# An antibody Fv against a HicA family toxin, one variant at a time

Let us begin with a phenylalanine. It sat on a helix near the C-terminus of our target, a bacterial HicA family toxin from a type II toxin-antitoxin system, and loops from both chains of an antibody Fv gathered around it.

The target sequence: MVPNTKHGLKKLETLAKELGYTVRYEKGNFQSGYCLVESRKVAIINKFFDTEARVTCLLDILSQYRTPEAEPQLSPPSEKLWEKLKPFLGIRDPEEE

The starting Fv: VH: QVQLQESGPGLVKPSETLSLTCTVSGFSVSDYNNHWVRQAPGKGLEWLGVIEKNGEKDYNTPFTSRLTISVDTSKNQFSLKLSSVTAADTAVYYCAREGQRALDHWGQGTLVTVSS VL: EIVLTQSPDFQSVTPKEKVTITCRASQSVLLGLHWYQQKPDQSPKLLIKHANTLESGIPSRFSGSGSGTDFTLTINSLEAEDAATYYCQQYLFAPSTFGQGTKLEIK

Computed backbone of the complex, before any changes:
Amino acid sequence: MVPNTKHGLKKLETLAKELGYTVRYEKGNFQSGYCLVESRKVAIINKFFDTEARVTCLLDILSQYRTPEAEPQLSPPSEKLWEKLKPFLGIRDPEEE
Amino acid sequence: QVQLQESGPGLVKPSETLSLTCTVSGFSVSDYNNHWVRQAPGKGLEWLGVIEKNGEKDYNTPFTSRLTISVDTSKNQFSLKLSSVTAADTAVYYCAREGQRALDHWGQGTLVTVSS
Amino acid sequence: EIVLTQSPDFQSVTPKEKVTITCRASQSVLLGLHWYQQKPDQSPKLLIKHANTLESGIPSRFSGSGSGTDFTLTINSLEAEDAATYYCQQYLFAPSTFGQGTKLEIK
């Protein structure tokens, strides 16, 4: 299970960075609480959000991840977390059709 | 065939410890995450906790001080101990196996009544 | 803790009709929602996992939809054996939580 804690948030931020996202926390009036520039993998989350809201934003951003042909190498902790999350995010391997 | 079966005393006195064992077959208890869920008479399902295949445990918040979940790999069993019980702990207790992050197999349940 | 609120609490339904049951989460659980059926005096049985994936051995008249906070269990063409209480569960966040249940009766 994913904890709604500062430690859990840090793990999600690390995973996102390893998957190629740049995650920033900035002041903004985003309709979904964040802005995602998918072509550059830039994610901007409202800096006034608490831990729970930031976790929700990161999980929503990760749910939009498209697995590339050349998959990034994840650290062991991030690999374990990513495998736990994939079923809940609807992420599929590019070889599955 | 995957099967789970709860066993233990059906009657427990207030302030004592409720102790249940889940005996599993058709899979090794050490290869899956295993859960305890309870249901008070006429009420809904309440998740109690999990023991993961790696030995990690997670308990529902109201139970963190009273609940212990453990595993005995040699007997293919996992167990629940709930200390300091009251009438509010009267429920049917289920053990369940986790497959793909869902509870895909359940025991038949055992009623535990807390009464003097 | 994530609260799951089901609607309706109770529904009396006619065989062969379509039934929908909803589950609303107090915060997004993405696809981390499962549906269970519990017939009287029986243990729960997994129907749908990850919001929309039918468990092996479950009749195709059952389906699930939704993501995030709003989820629906649908029974297309209700049968008499479908009289039961239905529960949603989220297991994305600790602690795992269940909805309060929806009881279906046949009329």
């Amino acid at each position: 299970m994913v904890p709604n804690t500062k430690h859990g948030l840090k793990k999600l931020e690390t995973l996102a960075k390893e998957l190629g996202y740049t995650v920033r926390y900035e002041k903004g009036n985003f309709q979904s609480g964040y802005c995602l520039v998918e072509s550059r993998k830039v994610a901007i989350i409202n800096k006034f959000f608490d831990t729970e809201a930031r976790v929700t934003c990161l999980l929503d951003i990760l749910s939009q991840y498209r697995t590339p042909e050349a998959e990034p190498q994840l650290s062991p902790p991030s690999e374990k977390l990513w495998e736990k999350l994939k079923p809940f995010l609807g992420i599929r391997d590019p070889e599955e059709e | 065939q995957v099967q789970l079966q709860e066993s233990g005393p059906g009657l427990v006195k207030p302030s004592e410890t409720l102790s249940l064992t889940c005996t599993v077959s058709g899979f090794s208890v050490s290869d899956y995450n295993n859960h305890w869920v309870r249901q008070a008479p006429g009420k809904g399902l309440e998740w109690l906790g999990v023991i993961e295949k790696n030995g990690e445990k997670d308990y529902n918040t109201p139970f963190t001080s009273r609940l212990t979940i453990s595993v005995d790999t040699s007997k293919n069993q996992f167990s629940l101990k709930l200390s300091s019980v009251t009438a509010a702990d009267t429920a049917v207790y289920y053990c369940a196996r986790e497959g793909q992050r869902a509870l895909d197999h359940w025991g038949q349940g055992t009623l535990v009544t807390v009464s003097s | 803790e994530i609260v799951l609120t089901q609607s309706p609490d109770f529904q009396s339904v006619t065989p062969k009709e379509k039934v929908t049951i909803t589950c609303r989460a107090s915060q997004s659980v993405l696809l981390g929602l499962h549906w269970y059926q519990q017939k009287p005096d029986q243990s729960p049985k997994l129907l749908i996992k990850h919001a929309n994936t039918l468990e092996s051995g479950i009749p195709s008249r059952f389906s699930g939809s939704g993501s995030g906070t709003d989820f629906t269990l649908t029974i297309n063409s209700l049968e008499a054996e479908d009289a039961a209480t239905y529960y949603c569960q989220q297991y994305l966040f600790a602690p795992s939580t269940f909805g309060q249940g929806t009881k279906l009766e046949i009329k």

All structures and binding outcomes here were computed, and none was tested at the bench. HC and LC mark the binder's heavy and light chains, and numbering is sequential along each chain rather than by an antibody scheme.

Our phenylalanine was target Phe88. At the outset, LC Leu31, His50 and Leu92 lay against it, as did HC Arg101. The third LC loop, CDR-L3, also ran along the target's N-terminal Met1 and Val2, while LC Leu30 and Phe93 reached target Leu59 on another helix. This design was our first running best.

## 1. LC tyrosine 91 to leucine

With LC tyrosine 91 changed to leucine, the Fv was predicted to bind far more readily. Both side chains rested against target Met1, so the new contacts arose elsewhere. HC Arg101 gained a hydrogen bond to the backbone of target Lys84 and packing against Pro87, and LC His34 met target Phe88. A smaller residue in CDR-L3 may have let its neighbors settle closer. This variant became the running best.

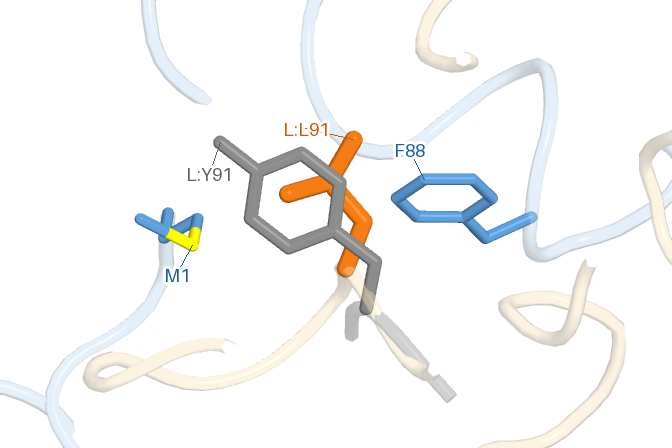
LC tyrosine 91 (gray) to leucine (orange), with target Met1 and Phe88 in blue. Throughout, dashed lines are the polar contacts of just the one model drawn; the discussion ignores those that don't recur across predictions.

## 2. HC arginine 101 to isoleucine

On changing HC arginine 101 to isoleucine, predicted binding deteriorated sharply against the running best. From CDR-H3, the arginine had hydrogen-bonded to the target's Lys84 backbone and lain along Lys84, Pro87 and Phe88. With isoleucine, the Fv could not be placed reliably. A short, branched side chain cannot make that bond and may also have fitted awkwardly. Arginine stayed.

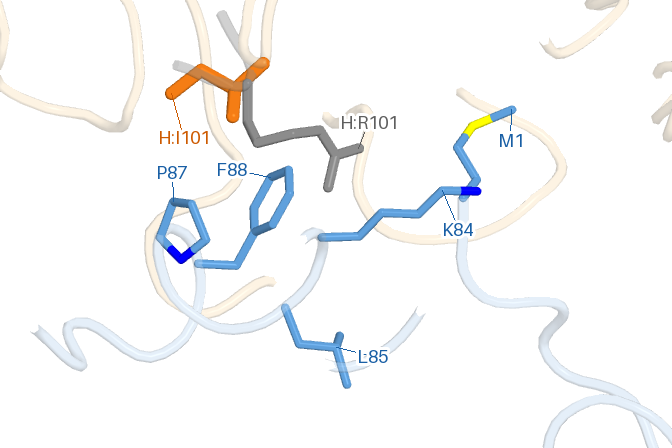
HC arginine 101 to isoleucine, with target Lys84, Pro87 and Phe88.

## 3. LC glycine 32 to alanine

In the modeled complex, the LC glycine 32 to alanine variant bound less favorably than the running best. This CDR-L1 glycine had only grazed target Phe88. Alanine pressed against the ring, and so did LC Leu30, but LC His34 lost target Phe88 and LC His50 lost target Pro87. Even a methyl group, it seems, displaced more useful packing. Glycine was kept.

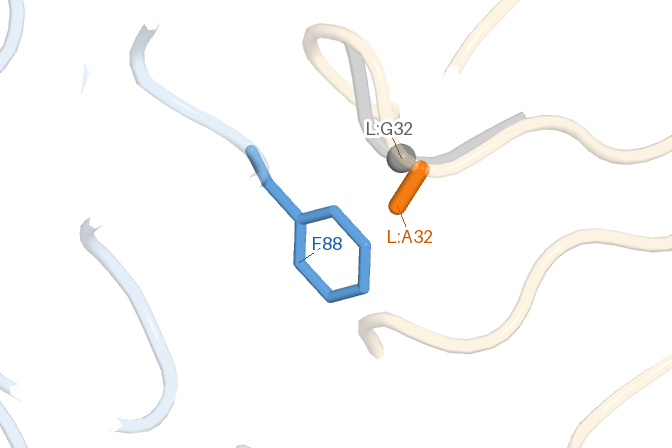
LC glycine 32 to alanine, beside target Phe88.

## 4. LC leucine 92 to phenylalanine

Given LC leucine 92 to phenylalanine, the variant was expected to fall far short of the running best. This CDR-L3 leucine had joined two parts of the target, bonding backbone to backbone with Val2 while leaning on Phe88. Phenylalanine yielded no trustworthy complex. Although still hydrophobic, its ring probably did not match the space, and it was set aside.

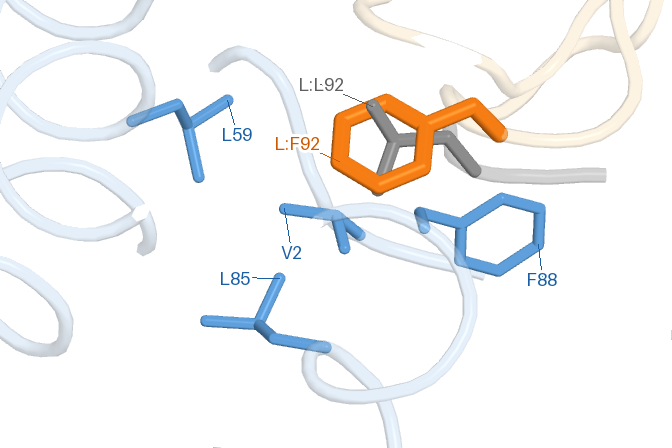
LC leucine 92 to phenylalanine, with target Val2, Leu59, Leu85 and Phe88.

## 5. HC aspartate 58 to tyrosine

Changing HC aspartate 58 to tyrosine seemed to hurt predicted binding. Either residue, in CDR-H2, merely brushed target Met1, so the larger ring added no real contact. Meanwhile, HC Arg101 lost its hydrogen bond to target Lys84, and LC His34 came away from target Phe88. The cost thus appeared to be indirect, and aspartate remained.

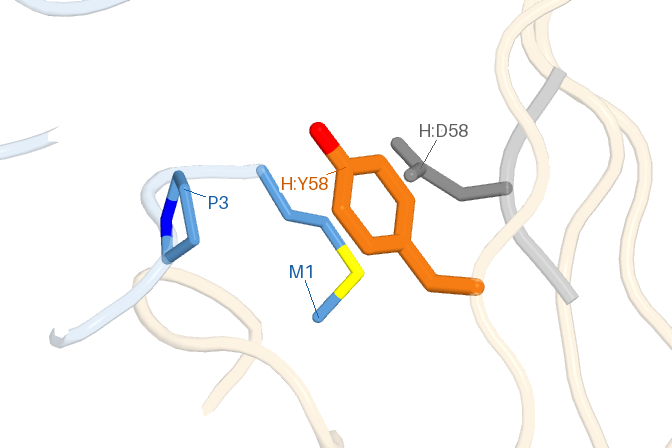
HC aspartate 58 to tyrosine, with target Met1 and Pro3.

## 6. HC glutamate 56 to glutamine

HC glutamate 56 to glutamine greatly weakened computed binding. In the running best, this CDR-H2 glutamate formed salt bridges with target Lys80 and Lys84, whereas glutamine held no lasting contact. Also lost were the hydrogen bonds from HC Arg101 to target Lys84 and from LC Gln27 to target Asn4, and the packing of LC His34 against target Phe88. A new contact between LC Leu92 and target Val2 did not compensate. Notice that glutamine is nearly the same size as glutamate, which points to charge as the likely cause. Glutamate stayed.

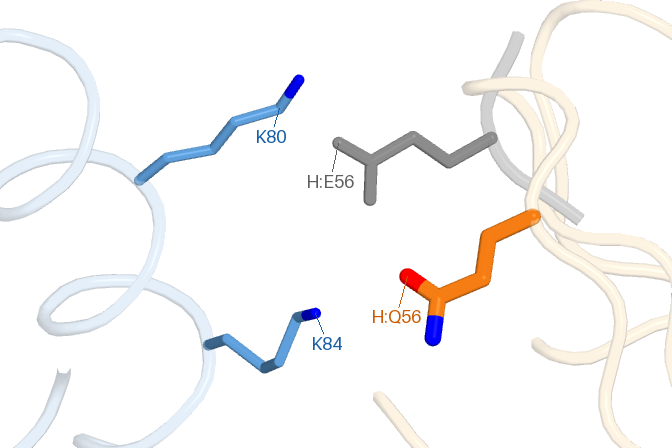
HC glutamate 56 to glutamine, with target Lys80 and Lys84.

## 7. LC glycine 32 to aspartate

With LC glycine 32 changed to aspartate, the Fv was predicted to bind far less readily. Glycine had skimmed target Phe88, but now no dependable arrangement emerged. To the crowding suspected with alanine, aspartate presumably added the cost of burying a charge beside a nonpolar ring. The substitution was dropped.

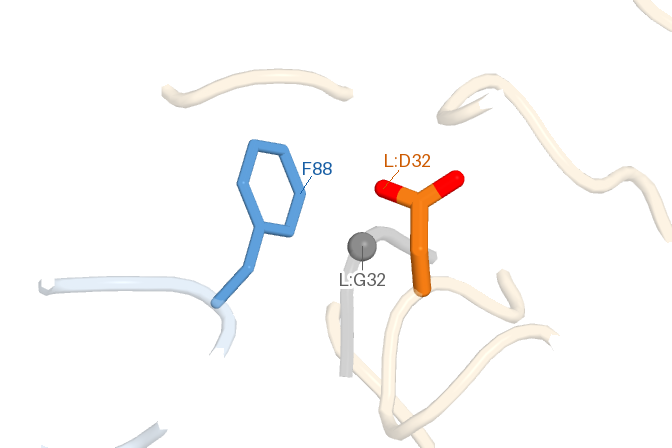
LC glycine 32 to aspartate, beside target Phe88.

## 8. LC leucine 92 to serine

On changing LC leucine 92 to serine, modeled binding fell far below that of the running best. Serine could in principle keep the backbone bond to target Val2, yet the complex took no reliable shape. That suggests the leucine side chain itself mattered, giving target Phe88 a nonpolar surface that a small polar residue could not supply. Leucine was retained.

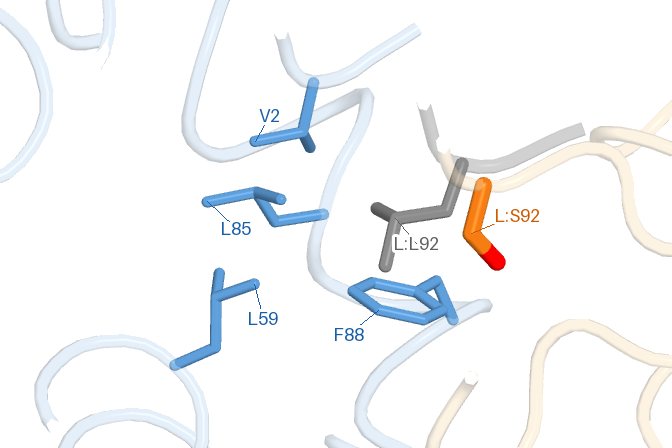
LC leucine 92 to serine, with target Val2, Leu59, Leu85 and Phe88.

## 9. HC aspartate 58 to tyrosine and HC arginine 101 to serine

In the modeled complex, the variant pairing HC aspartate 58 to tyrosine with HC arginine 101 to serine bound less favorably than the running best. The tyrosine traded a glancing contact with target Met1 for packing against Pro3. The serine kept target Phe88 but gave up Lys84 and Pro87. Elsewhere, HC Glu56 gained a salt bridge to target Lys11, while LC Gln27 lost its bond to target Asn4 and LC His34 left target Phe88.

We cannot divide the loss between the substitutions, and neither was kept. Still, it was milder than with isoleucine at HC 101, hinting that isoleucine's shape carried a cost beyond the missing arginine.

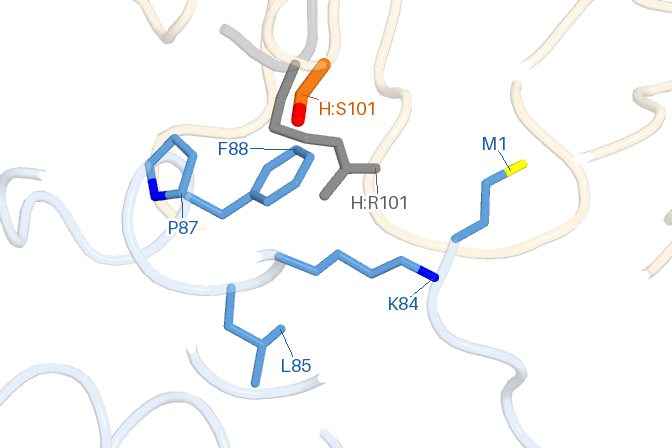
HC arginine 101 to serine, with target Lys84, Pro87 and Phe88.

## 10. LC leucine 30 to phenylalanine

Given LC leucine 30 to phenylalanine, the variant was expected to surpass the running best by a wide margin. In that design, this CDR-L1 leucine packed only against target Leu59. Phenylalanine kept that contact and extended to target Asp60 and Leu89. The broad ring apparently had room to span both helices and cover more surface. This variant, which also carried LC Leu91, became the running best.

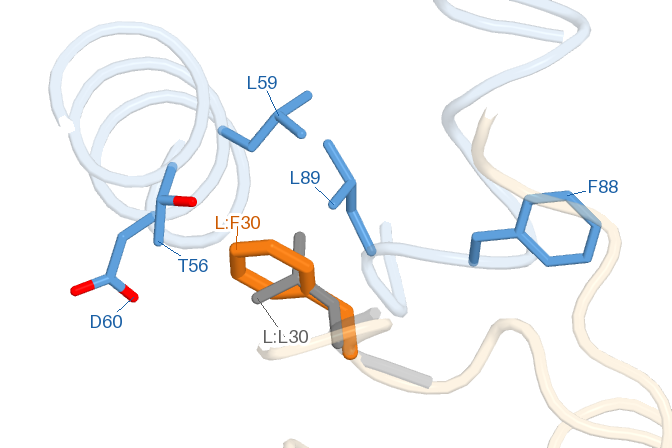
LC leucine 30 to phenylalanine, with target Leu59, Asp60 and Leu89.

## 11. LC leucine 92 to tyrosine

Changing LC leucine 92 to tyrosine seemed to hurt predicted binding badly. Where leucine had engaged target Val2 and Phe88, tyrosine left the Fv's placement uncertain. Two aromatic residues and a small polar one had now fared alike, suggesting a snug space suited to a medium aliphatic side chain. Leucine stayed.

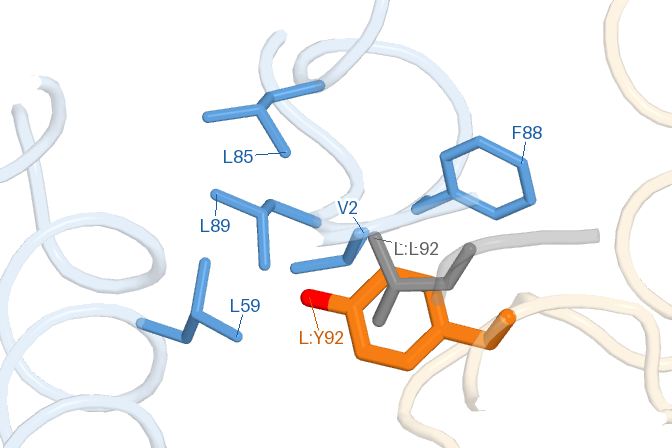
LC leucine 92 to tyrosine, with target Val2, Leu59, Leu85, Phe88 and Leu89.

## 12. LC serine 96 to alanine

LC serine 96 to alanine greatly weakened computed binding. Both residues, in CDR-L3, made only faint contact with target Met1, although HC Arg101 lost its bond to the target's Lys84 backbone. The hydroxyl may have helped position nearby loops, but the contacts did not explain so large a loss. Alanine was not carried forward.

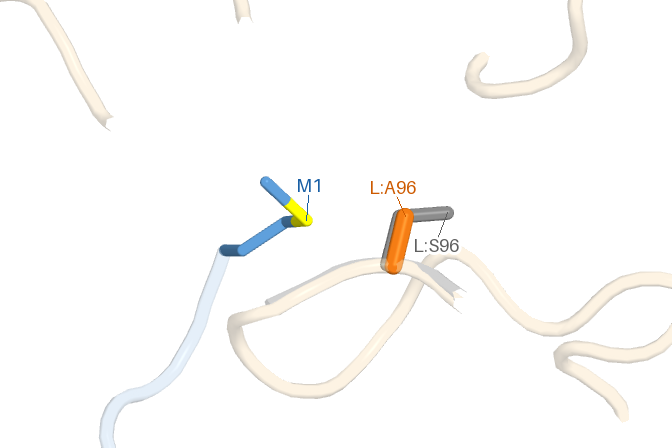
LC serine 96 to alanine, beside target Met1.

## 13. LC leucine 91 to tyrosine

With LC leucine 91 returned to tyrosine, the Fv was predicted to bind less readily. Packing against target Met1 persisted, but HC Arg101 lost its hydrogen bond to target Lys84 and sat near that lysine's positive charge. This mirrored the first variant and supported the idea that bulk at LC 91 influenced how the HC arginine lay. Leucine was kept.

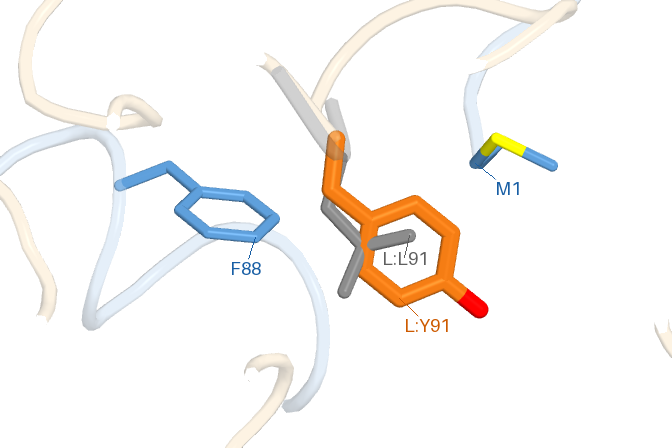
LC leucine 91 to tyrosine, with target Met1 and Phe88.

## 14. HC asparagine 33 to aspartate and LC serine 96 to threonine

On changing HC asparagine 33 to aspartate and LC serine 96 to threonine, predicted binding improved over the running best. In CDR-H1, asparagine had made no stable contact, whereas aspartate formed a salt bridge with target Lys84. Threonine kept a hydroxyl, added a methyl group and rested against target Met1, which serine had scarcely reached. LC Leu91 also gained contact with target Phe88. Both substitutions made chemical sense, but neither was tried alone, so we cannot say which was responsible. They went forward together in the new running best.

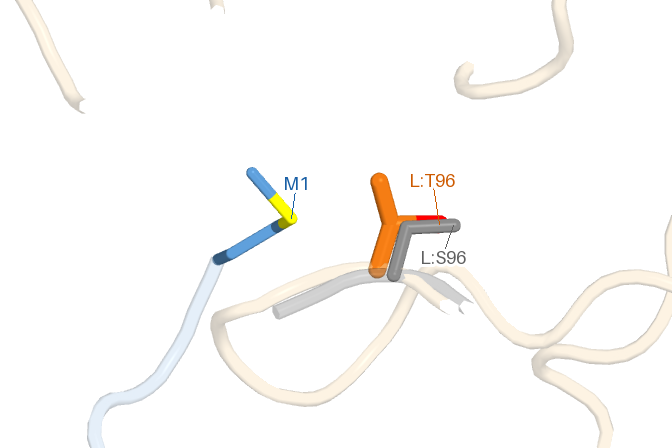
LC serine 96 to threonine, beside target Met1.

## 15. LC leucine 31 to methionine and LC glycine 32 to methionine

As modeled, the variant combining LC leucine 31 to methionine with LC glycine 32 to methionine bound far less favorably than the running best. The leucine had packed against target Phe88 and bonded to it backbone to backbone, with the glycine just touching alongside. The methionines gave no credible complex. Crowding at LC 32 would fit the alanine and aspartate results, though the change at LC 31 may have contributed. Both were discarded.

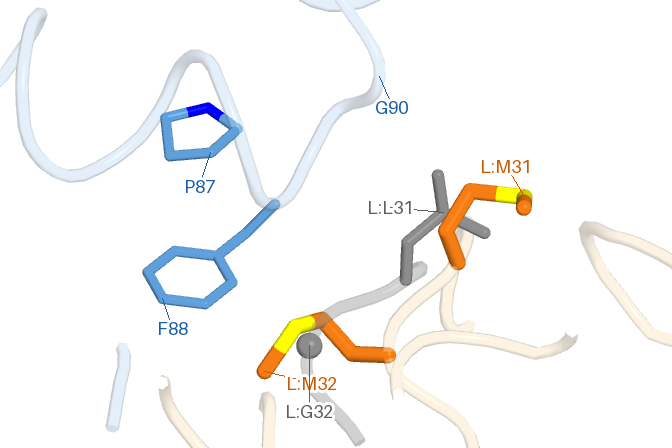
LC leucine 31 to methionine and LC glycine 32 to methionine, with target Pro87, Phe88 and Gly90.

## 16. LC phenylalanine 93 to alanine

Given LC phenylalanine 93 to alanine, the variant was expected to fall short of the running best. This CDR-L3 ring had linked the target's N-terminal Val2 and Asn4 to its helical Val55 and Leu59. Alanine only brushed target Met1 and Val2. New packing of LC Gln27 against target Glu52, and of LC Phe30 against target Ser63, apparently could not replace the ring. Phenylalanine stayed.

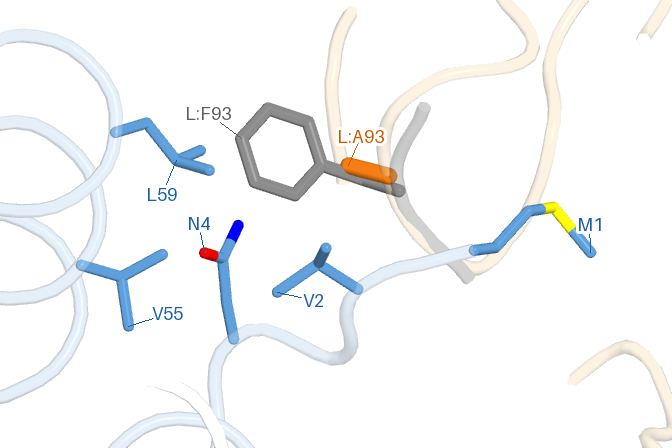
LC phenylalanine 93 to alanine, with target Met1, Val2, Asn4, Val55 and Leu59.

## The best design

Variant 14 was the best overall, with predicted binding far better than at the start. It carried LC tyrosine 91 to leucine, LC leucine 30 to phenylalanine, HC asparagine 33 to aspartate and LC serine 96 to threonine.

Its sequence: VH: QVQLQESGPGLVKPSETLSLTCTVSGFSVSDYDNHWVRQAPGKGLEWLGVIEKNGEKDYNTPFTSRLTISVDTSKNQFSLKLSSVTAADTAVYYCAREGQRALDHWGQGTLVTVSS VL: EIVLTQSPDFQSVTPKEKVTITCRASQSVFLGLHWYQQKPDQSPKLLIKHANTLESGIPSRFSGSGSGTDFTLTINSLEAEDAATYYCQQLLFAPTTFGQGTKLEIK

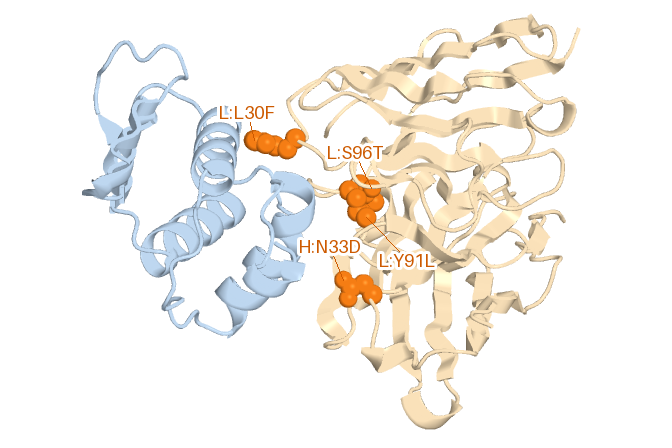
The whole final complex, with the target in pale blue, the binder in pale orange and the side chains that differ from the start as orange spheres.

## What this target wanted from a binder

First, the predictions favored closely fitted nonpolar packing around target Phe88 and the N-terminus. That meant leucines at LC 91 and 92 and glycine at LC 32, with backbone hydrogen bonds from LC 31 to target Phe88 and from LC 92 and 94 to target Val2. Beside target Met1, they favored a small hydroxyl-bearing residue at LC 96. Aromatic rings were preferred at LC 30 and 93, where they spread over target Leu59 and its neighbors.

Second, they favored acidic residues facing target Lys80 and Lys84. In the best design, HC Glu52 and Glu56 paired with the former and HC Asp33 with the latter, though only HC Glu56 was tested alone. Arginine was preferred at HC 101, where it reached the target's Lys84 backbone while lying along Pro87 and Phe88.

Finally, the predictions argued against aromatic bulk at LC 91 or 92, a small polar residue at LC 92, every side chain tried at LC 32, and tyrosine at HC 58. They also disfavored removing the charge at HC 56, the ring at LC 93 or the hydroxyl at LC 96.